# Minibinder design against an AbiEi family antitoxin domain

The target is a type IV toxin-antitoxin system AbiEi family antitoxin domain-containing protein from Hyphomicrobiales.

Target sequence: MFELGAERKPLALLVGAYPAGYTEAQWASLAGFKRTGGTWSTYKSRLRTKGAVEQRGDLWFATQVGVDAIGGDIPDMPRTPDERLAMWKSKIAAVGPMLDVLRNFYPNQISRDDLAQQIGMAAGGGSFGTYLSRLRSNGLLEEPQRGFYRLTSAIMGDI

Starting binder sequence: SDEDDEEDRGRYAGMTREERRFERPKDEIVEILELEIDEVDDILYGFRKQLDKATAEGDKREARIAGAKVDFALGIVEALMEIKAEVQAL

Structure prediction before any mutation:
């Protein structure tokens, strides 16, 4: 049977942006994958092999083959910041409370100590640092000022 | 205990005591699954690099071996993700 597997969602994101593109980091994060993960790398490779996507400079694009394969229907994509956050909370359940605090402060930044206090964790604790690192590696967290955190525009932008 | 304070952060708000007694062990299992998924995903990334290298060098035998490793590890990741989703839905 002809079918896009789990790589359908990453493709649908590029089709929705067509004829514009995303950097790979933006594309992976919006799709809910770590850019340096094996799953992401495999889905990207499948789409490239099928001729559904192409890279131009730093940006990735759907091709006409990719656009046709999606057929104009993208019903399962998280289209709003809150839907994208809900997706990430389902993928990394442990960081849910941290994401909620960051969401409530957005577009304002929050200090490390205040973020830890809001979620009832020790700012110097190993678990807290691990959660920050997971958000950062998945492209969800930025540090606009040293020691202050905010969600990235990739997740929060309707832009 | 100090761990009980973490139970009250956001996620468990609005739940009864009995509901929290069920949700907490469930959340712990989910966290373990998330860690295992991440670990296998890193291993898979290594297999992807092996496959890409073999493909670029035209080494068909090595590409088949690496490709099988990729398929196997991806199957594990996807199965773990499905198991996690089922646990979250309980």
């Amino acid at each position: 049977m002809f079918e896009l597997g789990a790589e359908r969602k990453p493709l649908a994101l590029l089709v929705g942006a067509y004829p514009a593109g995303y950097t790979e980091a933006q594309w992976a994060s919006l799709a809910g994958f770590k850019r340096t993960g094996g799953t992401w790398s495999t889905y990207k490779s499948r789409l490239r092999t099928k001729g559904a996507v192409e890279q131009r400079g730093d940006l990735w694009f759907a091709t006409q083959v990719g656009v046709d394969a999606i057929g104009g229907d993208i019903p399962d994509m998280p289209r709003t910041p809150d839907e994208r956050l809900a997706m990430w909370k389902s993928k990394i359940a442990a960081v849910g409370p941290m994401l909620d605090v960051l969401r409530n402060f957005y577009p304002n930044q929050i200090s490390r100590d205040d973020l830890a206090q809001q979620i009832g964790m020790a700012a110097g604790g190993g678990s807290f640092g691990t959660y920050l690192s997971r958000l950062r590696s998945n492209g969800l967290l930025e540090e606009p000022q040293r020691g202050f955190y905010r969600l990235t525009s990739a997740i929060m932008g309707d832009i | 205990s100090d761990e009980d304070d973490e139970e009250d952060r956001g996620r468990y708000a609005g739940m009864t005591r009995e509901e929290r007694r069920f949700e907490r062990p469930k959340d712990e299992i989910v966290e373990i699954l998330e860690l295992e998924i991440d670990e296998v995903d890193d291993i898979l990334y290594g297999f992807r690099k092996q496959l890409d290298k073999a493909t670029a060098e035209g080494d068909k035998r090595e590409a088949r071996i690496a490709g099988a490793k990729v398929d196997f590890a991806l199957g594990i990741v996807e199965a773990l993700m499905e198991i996690k989703a089922e646990v979250q839905a309980l």

All structures and binding outcomes here come from computation, and none has been measured.

## Candidate 1

With E34S, D42N and R48H in binder helix 2, predicted affinity falls sharply. Originally, E34 hydrogen-bonds to the backbone of target A93, D42 forms a salt bridge with target K34, and R48 meets target T42 and S45. The mutant has no reliable docking arrangement, so the loss cannot be traced to one mutation.

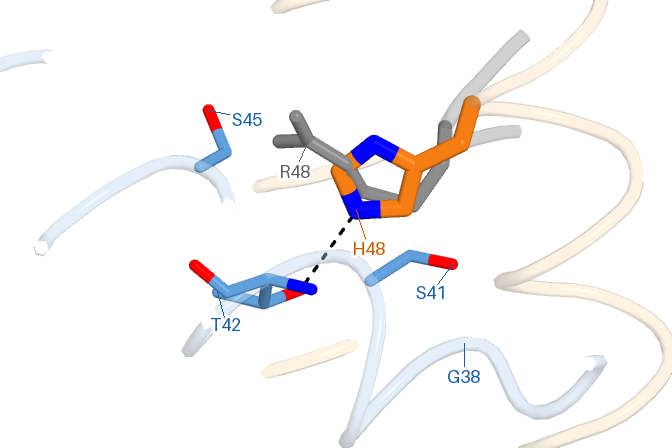
R48H near target S41, T42 and S45, with the old side chain gray, the new one orange and target residues blue. Each close-up shows one of several predicted models, with close polar atoms joined by dashes; the text counts only contacts that most of the models share.

## Candidate 2

D38Q, in helix 2, has a negative predicted effect. The aspartate forms a salt bridge with target K34, whereas glutamine only grazes target R134. This basic patch probably prefers a negative charge.

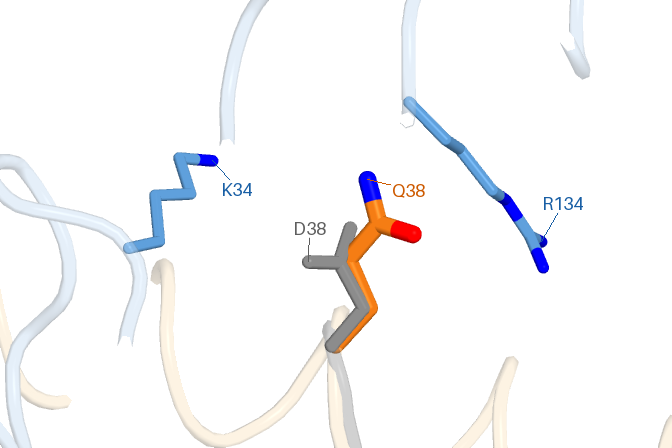
D38Q with target K34 and R134.

## Candidate 3

Combining L35Y, Y45R and R48Y in helix 2 with E78R in helix 3 makes predicted affinity fall steeply. Before mutation, Y45 lies across target T36, G37, G38 and S41, and E78 hydrogen-bonds to target Y43. Both positions become positively charged, but without a dependable model of the complex the cause stays open.

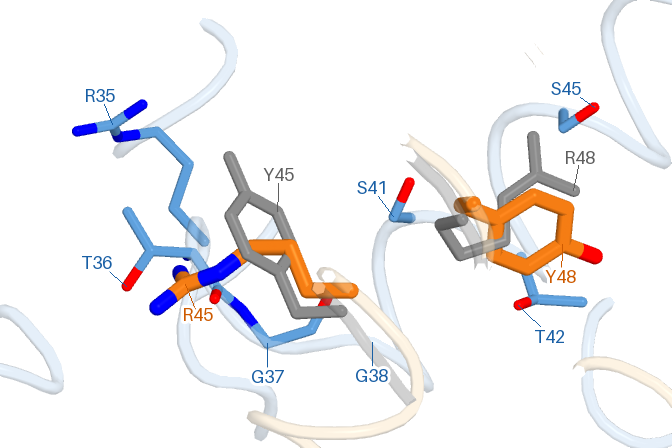
R48Y and Y45R laid onto the earlier design's pose, near target T36, G37, G38, S41, T42 and S45.

## Candidate 4

For R48F alone, the predicted effect is strongly positive. Arginine contacts target T42 and hydrogen-bonds to S45; phenylalanine gives up that bond and rests against target S41, T42 and S45. Its ring plausibly covers these small helix residues better.

Elsewhere, binder D38 switches its salt bridge from target K34 to R134, binder D71 pairs with target R46, and binder V70 reaches target T42. This becomes the best design so far.

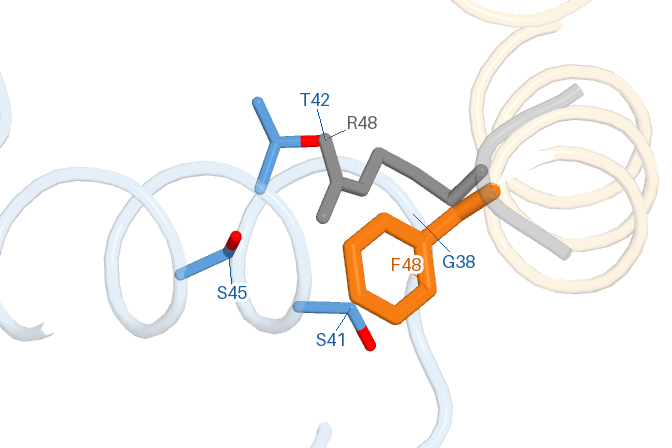
R48F beside target S41, T42 and S45.

## Candidate 5

Predicted affinity falls a long way with E31M, E34D and D41Y in helix 2 and E78D in helix 3. Binder D41 normally hydrogen-bonds to target G38 and T39 at the start of a helix, where a tyrosine may be too bulky. The shorter acids at 34 and 78 could also miss their partners. No convincing complex emerges to separate these possibilities.

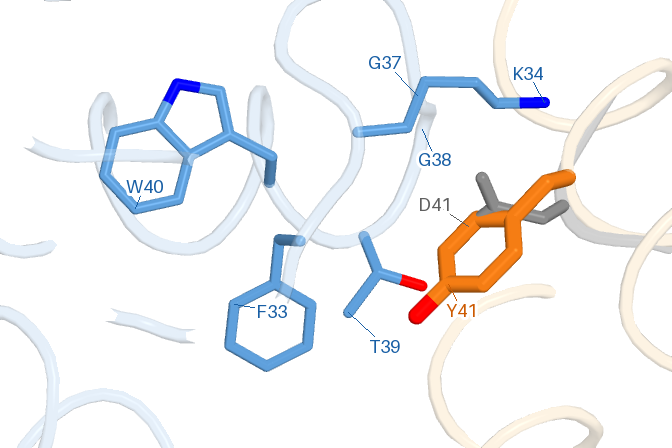
D41Y laid onto the earlier design's pose, near target G37, G38 and T39.

## Candidate 6

E34Q, D38N and F48G in helix 2, plus L74F in helix 3, have a strongly negative predicted effect. The mutations remove two acids paired with target R134, delete the ring at 48, and enlarge the leucine that sits against target T39 and Y43. The binder's placement becomes uncertain, leaving their separate costs unknown.

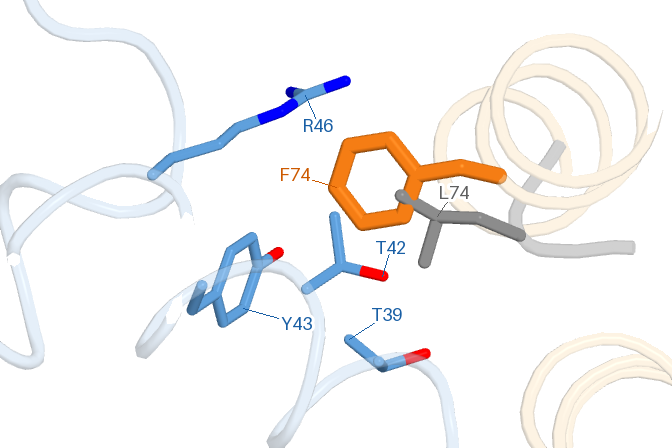
L74F among target T39, T42, Y43 and R46.

## Candidate 7

With G10I in helix 1, E31D in helix 2 and K84H in helix 3, predicted affinity rises. I10 adds a hydrophobic contact with target I119, where glycine had no steady partner. D31 only brushes target A94, and H84 leans against target K91 in place of the lysine's hydrogen bond to its backbone. Binder D38 also regains its salt bridge with target K34.

The isoleucine is a plausible contributor, though it is not tested alone. All three mutations carry forward.

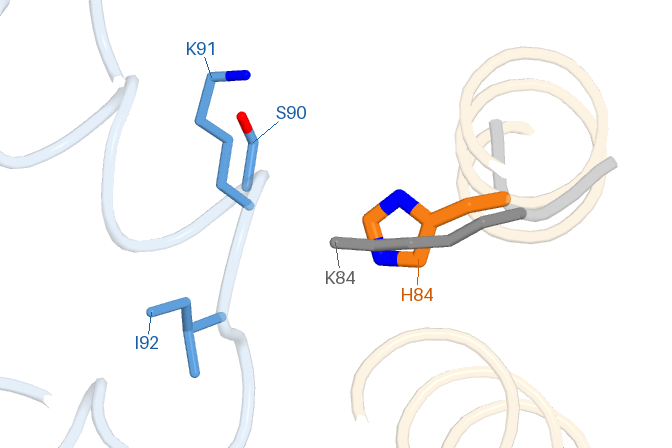
K84H next to target S90, K91 and I92.

## Candidate 8

R11Y, D41A and Q88M, one in each helix, make predicted affinity fall heavily. Alanine cannot supply D41's side-chain hydrogen bonds to target G38 and T39, and methionine lacks the amide with which Q88 can bond to the backbone of target S90. Lost polar contacts may matter, but the mutant yields no trustworthy pose to inspect.

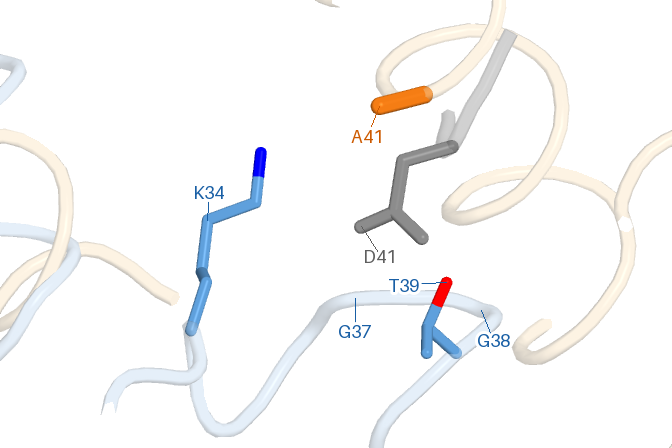
D41A laid onto the earlier design's pose, near target G37, G38 and T39.

## Candidate 9

The predicted effect of E34L and D41Q in helix 2, with L74V and Q88R in helix 3, is strongly negative. Glutamine is longer than D41 and uncharged, while valine offers less reach toward target T39 and Y43. Docking is unresolved, and no mutation can be singled out.

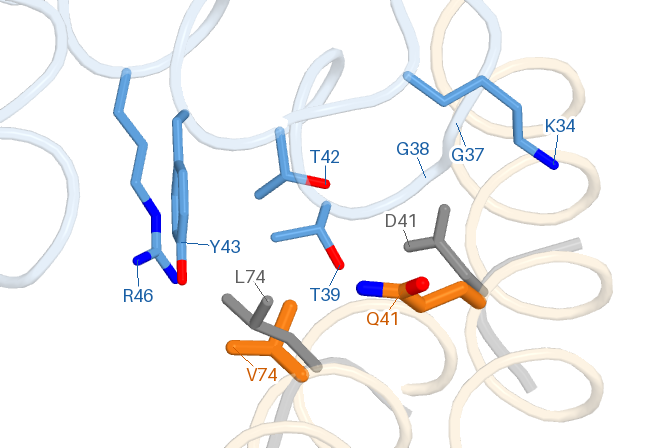
D41Q and L74V laid onto the earlier design's pose, near target G38, T39 and Y43.

## Candidate 10

E6A, in helix 1, leaves predicted affinity essentially unchanged. Glutamate lies against target G120 and alanine keeps only a faint contact, suggesting that this side chain contributes little. The best design so far retains E6.

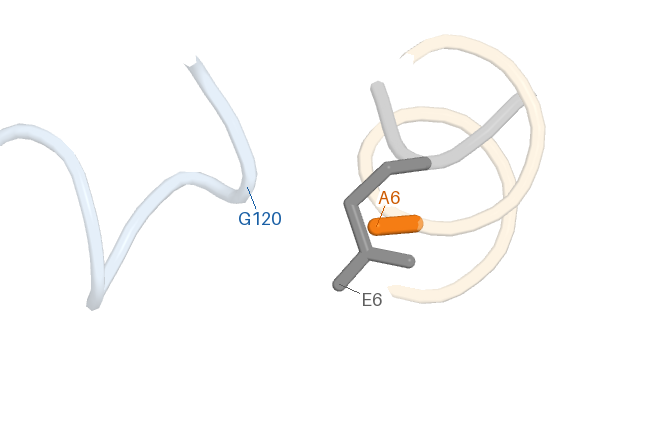
E6A beside target G120.

## Candidate 11

With E78R alone, predicted affinity falls drastically. This helix 3 glutamate hydrogen-bonds to target Y43, and the mutant no longer docks convincingly. Arginine cannot accept a hydrogen bond from the tyrosine hydroxyl and may be repelled by nearby target R46. This mutation could be enough to account for candidate 3.

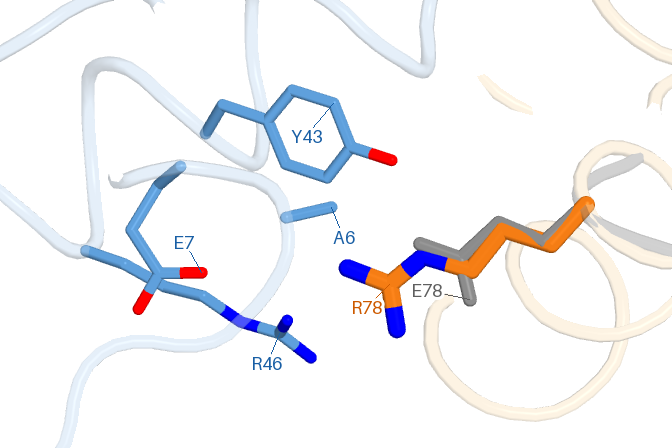
E78R laid onto the earlier design's pose, near target Y43 and R46.

## Candidate 12

D41N, in helix 2, has a strongly negative predicted effect. Asparagine nearly matches aspartate in size, yet no credible bound arrangement remains. The carboxylate probably caps the target helix at G38 and T39, accepting hydrogen bonds from exposed backbone NH groups and complementing the helix's partial positive charge. That reading also fits candidates 5, 8 and 9, which all remove it.

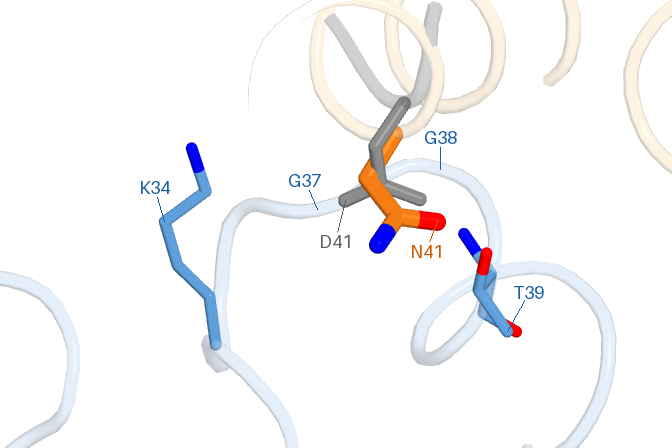
D41N laid onto the earlier design's pose, near target G37, G38 and T39.

## Candidate 13

F22Y, E34Q and K49Q in helix 2, with Q88N in helix 3, make predicted affinity rise. Positions 22 and 49 have no steady target contact before or after. Q34 loses the backbone hydrogen bond to target A93 and only skims K91, I92 and R134, while N88 preserves the bond to target S90.

Binder D27 and D31 now engage target A93, D31 through a backbone hydrogen bond, but binder D38 and D42 lose their salt bridges with target K34. These exchanges do not clearly explain the gain. All four mutations enter the best design so far.

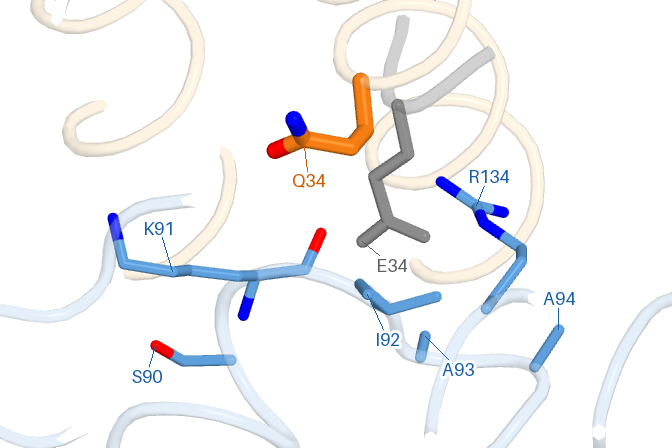
E34Q near target K91, I92, A93 and R134.

## Candidate 14

For D27M, Y45N and F48T in helix 2 and N88Y in helix 3, the predicted effect is strongly negative. Y45 covers target G37, G38 and S41, but N45 reaches only G38. T48 makes just glancing contacts, M27 loosens against target A93, and Y88 loses the hydrogen bond to target S90. Binder D31 also loses its bonds to target A93 and A94. Reduced aromatic coverage and fewer hydrogen bonds probably share the cost.

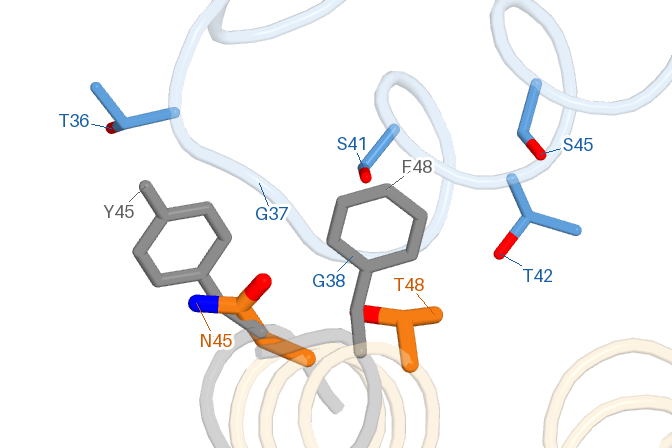
Y45N and F48T near target G37, G38, S41, T42 and S45.

## Candidate 15

Predicted affinity falls with D8T in helix 1 and F48Q and Q50R in helix 2. Positions 8 and 50 remain without steady target contacts. Q48 hydrogen-bonds to target T42 and S45, but the pose shifts, separating binder L74 from target T39 and loosening binder D31 against target A94. The new bonds seem not to replace the ring, although the other mutations may contribute.

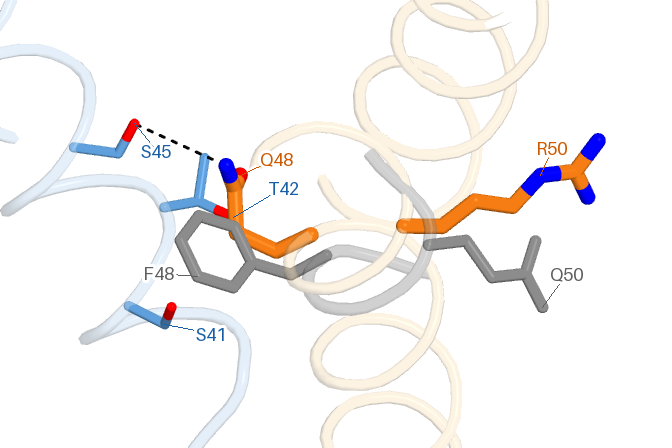
F48Q and Q50R, with target S41, T42 and S45.

## Final design and target preferences

Candidate 13 is best overall, with a confidently modelled interface and predicted affinity far above the start. It carries G10I, F22Y, E31D, E34Q, R48F, K49Q, K84H and Q88N.

Final binder sequence: SDEDDEEDRIRYAGMTREERRYERPKDEIVDILQLEIDEVDDILYGFFQQLDKATAEGDKREARIAGAKVDFALGIVEALMEIHAEVNAL

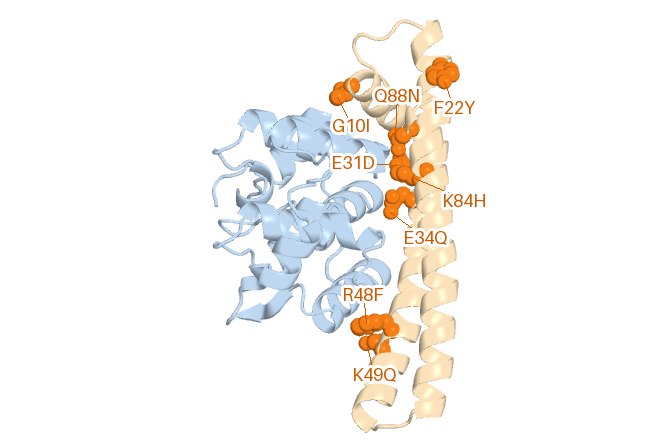
The final complex, with the target pale blue, the binder pale orange and side chains that differ from the start as orange spheres.

The predictions favor aspartate at binder 41 against target G38 and T39, glutamate at 78 for target Y43, and an acid at 38 near target K34 and R134. They also favor phenylalanine at 48 over target S41, T42 and S45. Single mutations support each of these choices.

Less directly, they favor keeping binder Y45 over target G37 and G38, L74 against target T39 and Y43, I10 against target I119, and D71 paired with target R46. Binder R11, D31, H84 and N88 supply polar groups for the target backbone between S90 and A94.

The changes to avoid, according to the predictions, are neutralizing binder D41 or D38, reversing the charge at 78, and probably replacing the rings at 45 and 48 with smaller or polar side chains.